User: The target is a DUF1120 domain-containing protein from Chromobacterium: MKYKSLLLVLGVAFSGVSQLASANSADLLITGKLVPPSCTPTLSGGAVIDYGDIQVSELGTNAATTLEDRKVSLTVTCLEDTALGIRITDARSESKPLLITEIPMPTNPAGSHAVAFSNNQTMGLGNDVAMGKLGVWWLRMEFGKLKATNKANDEVGETGKLLYSINNGVSWGETTTTPLDPHYGGNNVTTFAIKGKATNTPAVATVHEFPMVVAAALNIKGRLNVKDDTKLDGKGTFTIYYQ

The starting minibinder is: MIKVKYDKQLGQLTVILPDGKKFYILAPELEDYVIEPEDVEVKEYEENLYIITVKGFKFAAYPSEN

Where do they meet?

Model: The binder has 66 residues, so every residue numbered above 100 is the target's. Binder strands make backbone hydrogen bonds with target Thr176 to Thr178, while side chains rest against target Phe117, Phe143 and Tyr164. All structures and outcomes here are computed predictions, with nothing measured in a lab.

User: Tell me whether p.Met1Gly affects binding. Met1 lies in a loop and has no lasting target contact.

Model: It seems to: predicted binding improves, and this design becomes the template for further substitutions. Gly1 has no lasting contact either. Elsewhere, the Gly11 backbone bonds to target Tyr164 and Tyr24 meets Thr175, but the link to position 1 is unexplained.

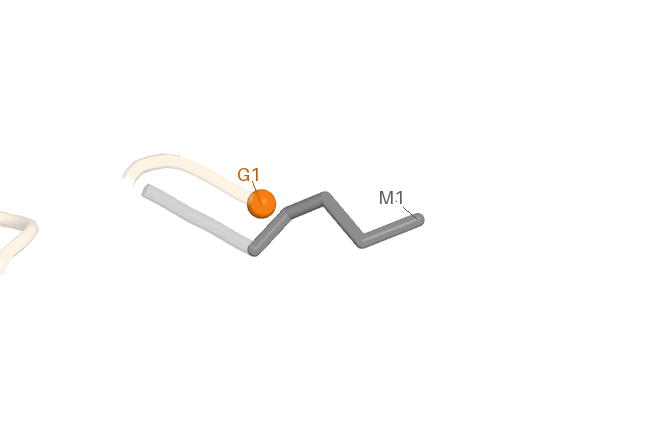
Close-up of p.Met1Gly, old side chain gray and new orange, with no target residue (blue in close-ups) near enough to draw. Dashes in these pictures mark polar contacts in a single prediction; the text goes by what most predictions agree on, which may be fewer bonds.

User: Would p.Gln9Glu, p.Tyr24Phe and p.Glu65Leu together disrupt binding? In the loops, Gln9 touches target Ser171 and the Glu65 backbone bonds to Lys161. Tyr24, on strand 3, lies against Glu174 and Thr175 and pairs backbones with Thr176.

Model: No, they are predicted to enhance it, and all three enter the template. Glu9 hydrogen-bonds to Ser171, Leu65 adds contact with Gly160, and Phe24 retains Glu174 and Thr176. The added bond and nonpolar surface may help, but the credit cannot be divided.

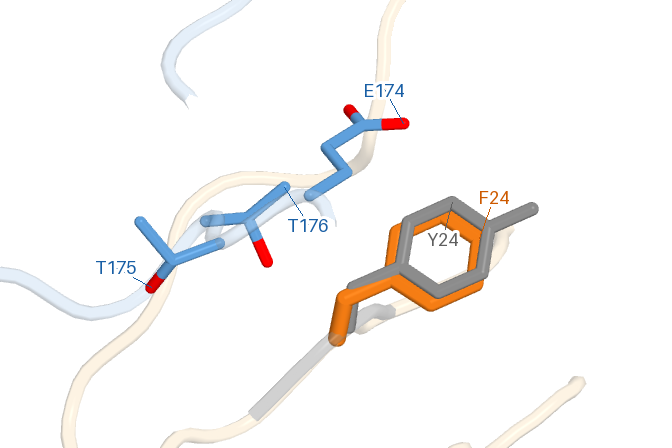
Close-up of p.Tyr24Phe with target Glu174, Thr175 and Thr176.

User: If you tried p.Gln12Ile, what would you anticipate? Gln12, on strand 2, hydrogen-bonds to the target's Glu174 backbone.

Model: A large predicted decline, so Gln12 stays. Isoleucine touches Tyr164, but its side chain cannot hydrogen-bond, which suggests that the polar link matters more than extra hydrophobic contact.

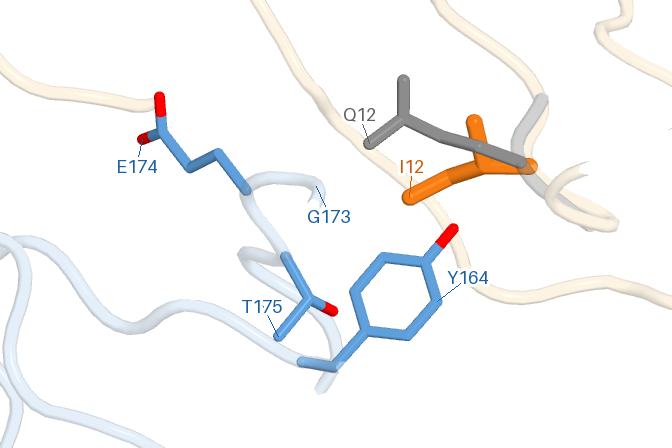
Close-up of p.Gln12Ile with target Tyr164 and Glu174.

User: Comment on whether p.Phe24Thr favours binding. Phe24 rests on target Glu174 and pairs with Thr176.

Model: It strongly disfavours predicted binding, and the template stands. Thr24 keeps the pairing and bonds to Glu174 and Thr175, while binder Ser64 loses its bond to Glu174. A small polar group probably cannot replace the ring's broad packing surface.

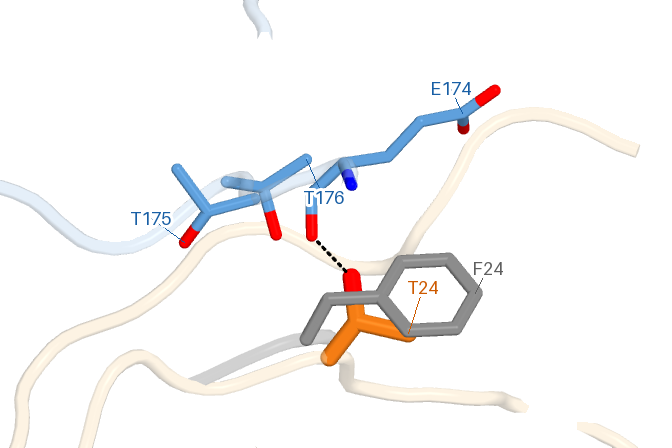
Close-up of p.Phe24Thr with target Glu174, Thr175 and Thr176.

User: Would p.Tyr45Met with p.Ser64Phe be worth keeping? Tyr45, on strand 4, touches target Asn108, and loop residue Ser64 hydrogen-bonds to Glu174.

Model: No, modelled binding declines sharply. Met45 makes no stable contact, and Phe64 lies against Lys161 and Glu174 without serine's bond. Either the lost Asn108 contact or a nonpolar ring among charged residues could be responsible.

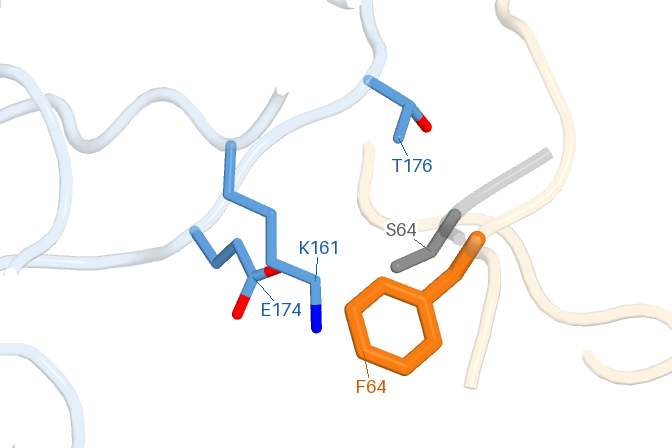
Close-up of p.Ser64Phe with target Lys161 and Glu174.

User: Imagine the template with only p.Leu26Tyr and p.Ala61Ile added. Leu26, on strand 3, contacts target Tyr164 and Asp181, and its backbone bonds to Thr177. Ala61, on strand 6, grazes Thr176 to Thr178. How would affinity compare?

Model: Predicted affinity is much lower, so neither is kept. The binder cannot be placed reliably, leaving no contacts to interpret. Both side chains grow, so crowding is one possibility.

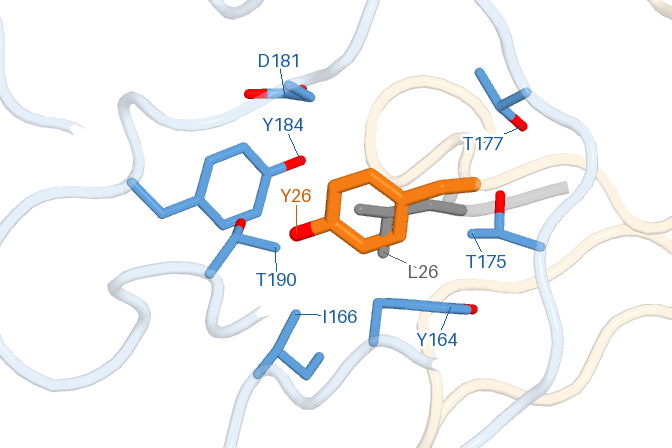
Close-up of p.Leu26Tyr with target Tyr164, Thr177 and Asp181.

User: Tell me whether p.Leu10Arg affects binding. This loop leucine covers target Ser171, Trp172 and Gly173, and its backbone bonds to Tyr164.

Model: It seems to: predicted binding weakens, so Leu10 stays. Arginine keeps the Tyr164 bond and Trp172 contact and adds a bond to the Trp172 backbone. However, it leaves Ser171 and Gly173, and binder Glu9 loses its Ser171 bond. Compact, nonpolar leucine probably fits this surface better.

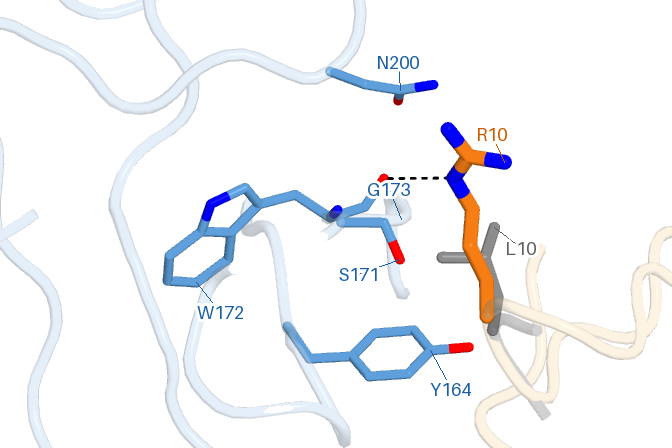
Close-up of p.Leu10Arg with target Tyr164, Ser171, Trp172 and Gly173.

User: Would p.Phe24Gln with p.Ile25Asn disrupt binding? Phe24 engages target Glu174 and Thr176, while its strand neighbour Ile25 only brushes Thr176 and Thr177.

Model: Yes, predicted binding is badly disrupted, and both are dropped. Gln24 still touches Glu174 but loses the backbone bonds to Thr176. Asn25 bonds to Thr177 as Leu26 stops doing so. Disturbed strand pairing is a likely cause, arising from either substitution or both.

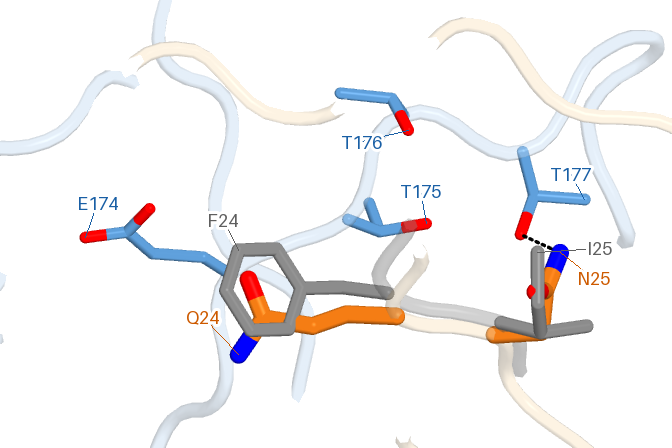
Close-up of p.Phe24Gln and p.Ile25Asn with target Glu174 to Thr177.

User: What would you anticipate from p.Gly11Phe, p.Leu26Val and p.Tyr45Asn? Gly11, on strand 2, skims target Tyr164 and Ile166. Leu26 lies against Tyr164 and Asp181, and Tyr45 against Asn108.

Model: Essentially no predicted change, so the template stands. Phe11 reaches Ile166 and Tyr184, while the shorter Val26 loses Asp181 and Asn45 merely grazes Gly111. The gains and losses in packing may cancel.

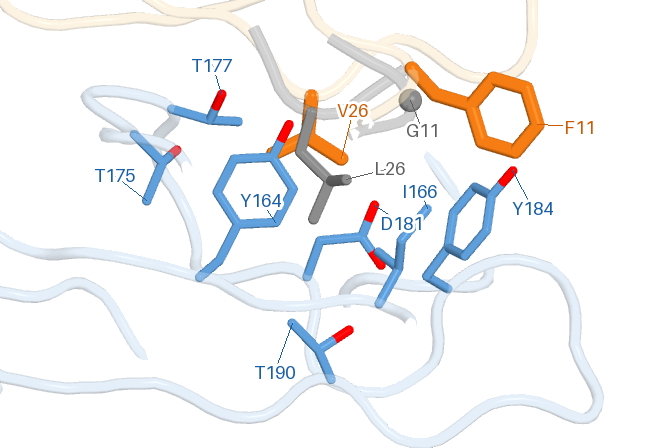
Close-up of p.Leu26Val and p.Gly11Phe with target Tyr164, Ile166, Asp181 and Tyr184.

User: Comment on whether p.Gly11Gln with p.Tyr62Glu favours binding. Gly11 hardly reaches the target. Tyr62, on strand 6, touches Phe143 and Thr178 and pairs backbones with Thr176.

Model: The pair favours predicted binding and joins the template. Gln11 meets Ile166, and Glu62 keeps Phe143 and the pairing, though not Thr178. Binder Leu26 loses its Thr177 bond but gains Ile166 and Tyr184, and Gln12 gains Tyr164. Fuller coverage of that hydrophobic patch may explain the result, though neither substitution is isolated.

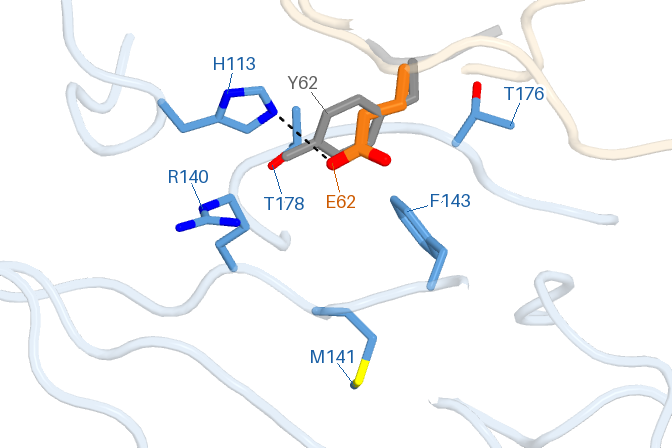
Close-up of p.Tyr62Glu with target Arg140, Phe143, Thr176 and Thr178.

User: Would p.Gln11Trp, p.Leu26Trp and p.Glu46Tyr be worth adopting? Gln11 touches target Ile166, and Leu26 touches Tyr164, Ile166, Asp181 and Tyr184. Glu46, on strand 4, bonds to the Gly111 and Ser112 backbones.

Model: No, predicted binding declines. Trp11 adds Tyr184, but Trp26 loses Ile166, and Tyr46 touches Gly111 without glutamate's bonds. The bulky tryptophans may share this patch poorly, or the missing bonds may matter.

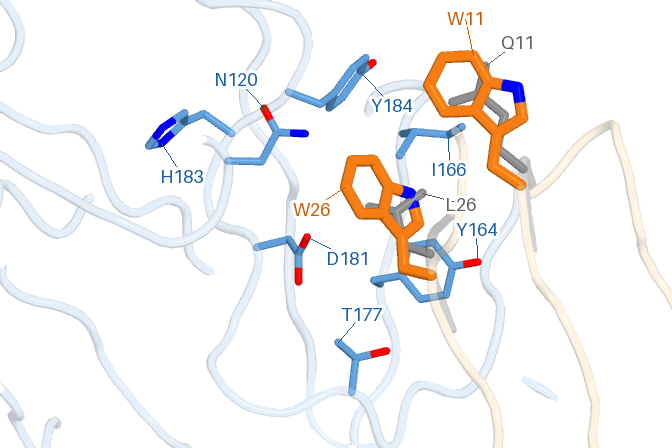
Close-up of p.Leu26Trp and p.Gln11Trp with target Tyr164, Ile166 and Tyr184.

User: Imagine a design differing only by p.Glu9Trp, p.Phe24Asp and p.Glu62Val. Glu9 bonds to target Ser171, Phe24 rests on Glu174, and Glu62 on Phe143. How would affinity compare?

Model: Expected affinity is far lower, so the template stays. Trp9 loses the Ser171 bond, while Val62 preserves glutamate's contacts. Asp24 keeps its backbone pairing but puts a negative charge beside Glu174. Repulsion and loss of the ring are plausible causes, though the other substitutions may contribute.

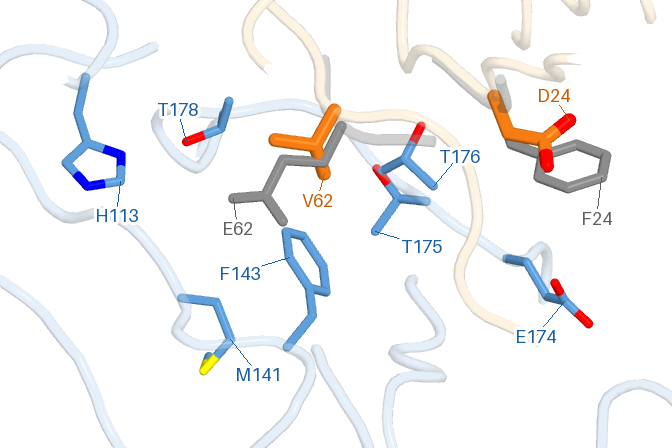
Close-up of p.Phe24Asp and p.Glu62Val with target Phe143, Glu174 and Thr176.

User: Tell me whether p.Glu9Asp, shortening the side chain that bonds to target Ser171, affects binding.

Model: It doesn't appear to: predicted binding is similar, and Glu9 stays. Asp9 loses the bond and only brushes Ile166, suggesting that this bond contributes little.

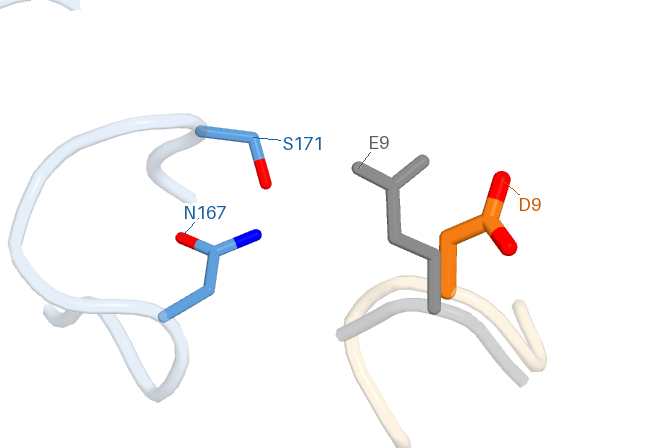
Close-up of p.Glu9Asp with target Asn167 and Ser171.

User: Would p.Phe24Tyr, p.Glu46Leu and p.Glu62Gly disrupt binding? Phe24 and Glu62 both pair with target Thr176, and Glu46 bonds to Gly111 and Ser112.

Model: Yes, modelled binding suffers severely, and none is kept. The binder shifts, and all three positions lose stable contact. Earlier designs accommodate Tyr24, so suspicion falls on flexible glycine loosening strand 6, or on leucine removing the Glu46 bonds.

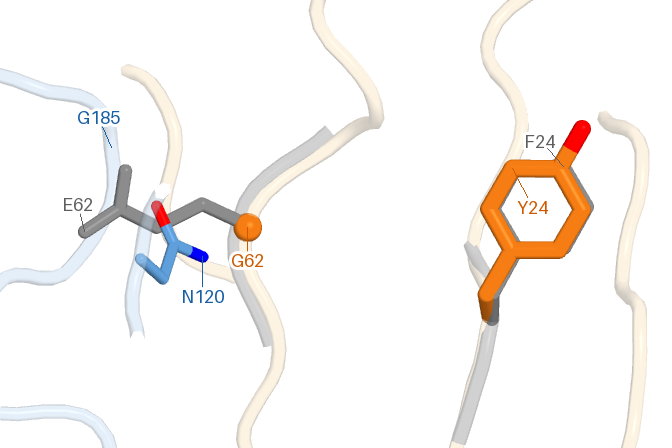
Close-up of p.Glu62Gly and p.Phe24Tyr, the old binder overlaid on the new pose, with target Asn120 and Gly185.

User: If you tried p.Leu49Thr with p.Leu65Ser, what would you anticipate? Leu49, on strand 5, skims target Ser112, His113 and Thr178. Leu65 touches Gly160, and its backbone bonds to Lys161.

Model: Essentially no change in predicted binding, so the template stands. Thr49 just grazes Thr178, and Ser65 trades leucine's contacts for a bond to the Thr159 backbone. Both positions seem to tolerate small polar residues.

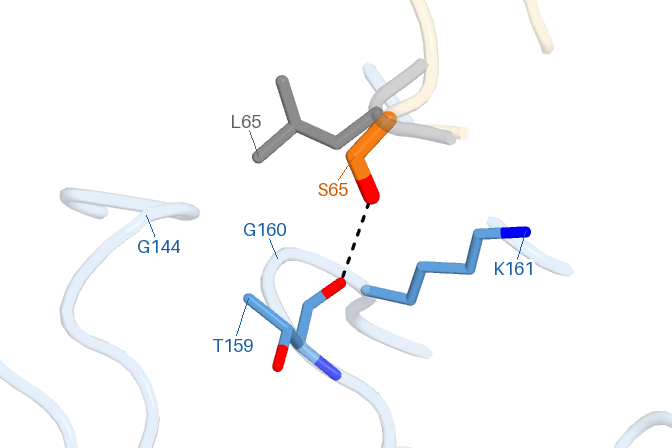
Close-up of p.Leu65Ser with target Thr159, Gly160 and Lys161.

User: Which design is best overall?

Model: The one carrying p.Met1Gly, p.Gln9Glu, p.Gly11Gln, p.Tyr24Phe, p.Tyr62Glu and p.Glu65Leu. Its interface is confidently modelled, and its predicted binding is far better than the starting design's: GIKVKYDKELQQLTVILPDGKKFFILAPELEDYVIEPEDVEVKEYEENLYIITVKGFKFAAEPSLN

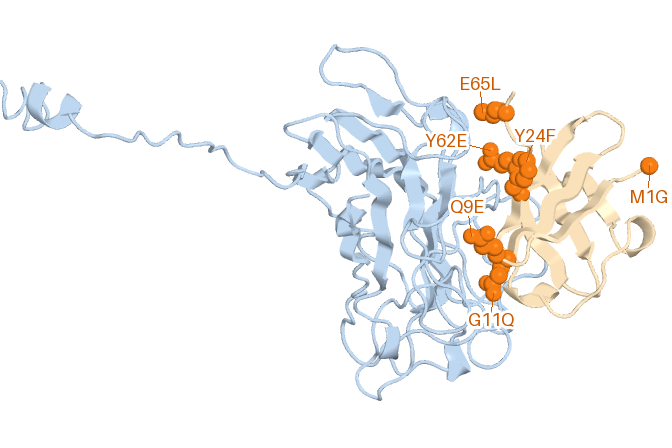
The whole final complex, target pale blue and binder pale orange, with side chains that differ from the start as orange spheres.

User: What does this target want from a binder?

Model: The predictions favour backbone pairing of binder positions 24 and 62 with target Thr176, and of position 60 with Thr178. Single substitutions support an aromatic ring at 24 against Glu174, a hydrogen-bonding glutamine at 12, and leucine at 10 over Ser171 to Gly173.

Less directly, they favour leucine at 26 and glutamine at 11 on the patch around Ile166, tyrosine at 45 against Asn108, and hydrogen-bonding side chains at 46 and 64. Position 62 can meet Phe143 without a ring. Binder Ile51, Lys58 and Ala60 cover target Phe117, though no design varies them.

The predictions argue against small or polar residues at 24, isoleucine at 12 and arginine at 10. Combined substitutions also caution against large rings at 26 or 64 and glycine at 62.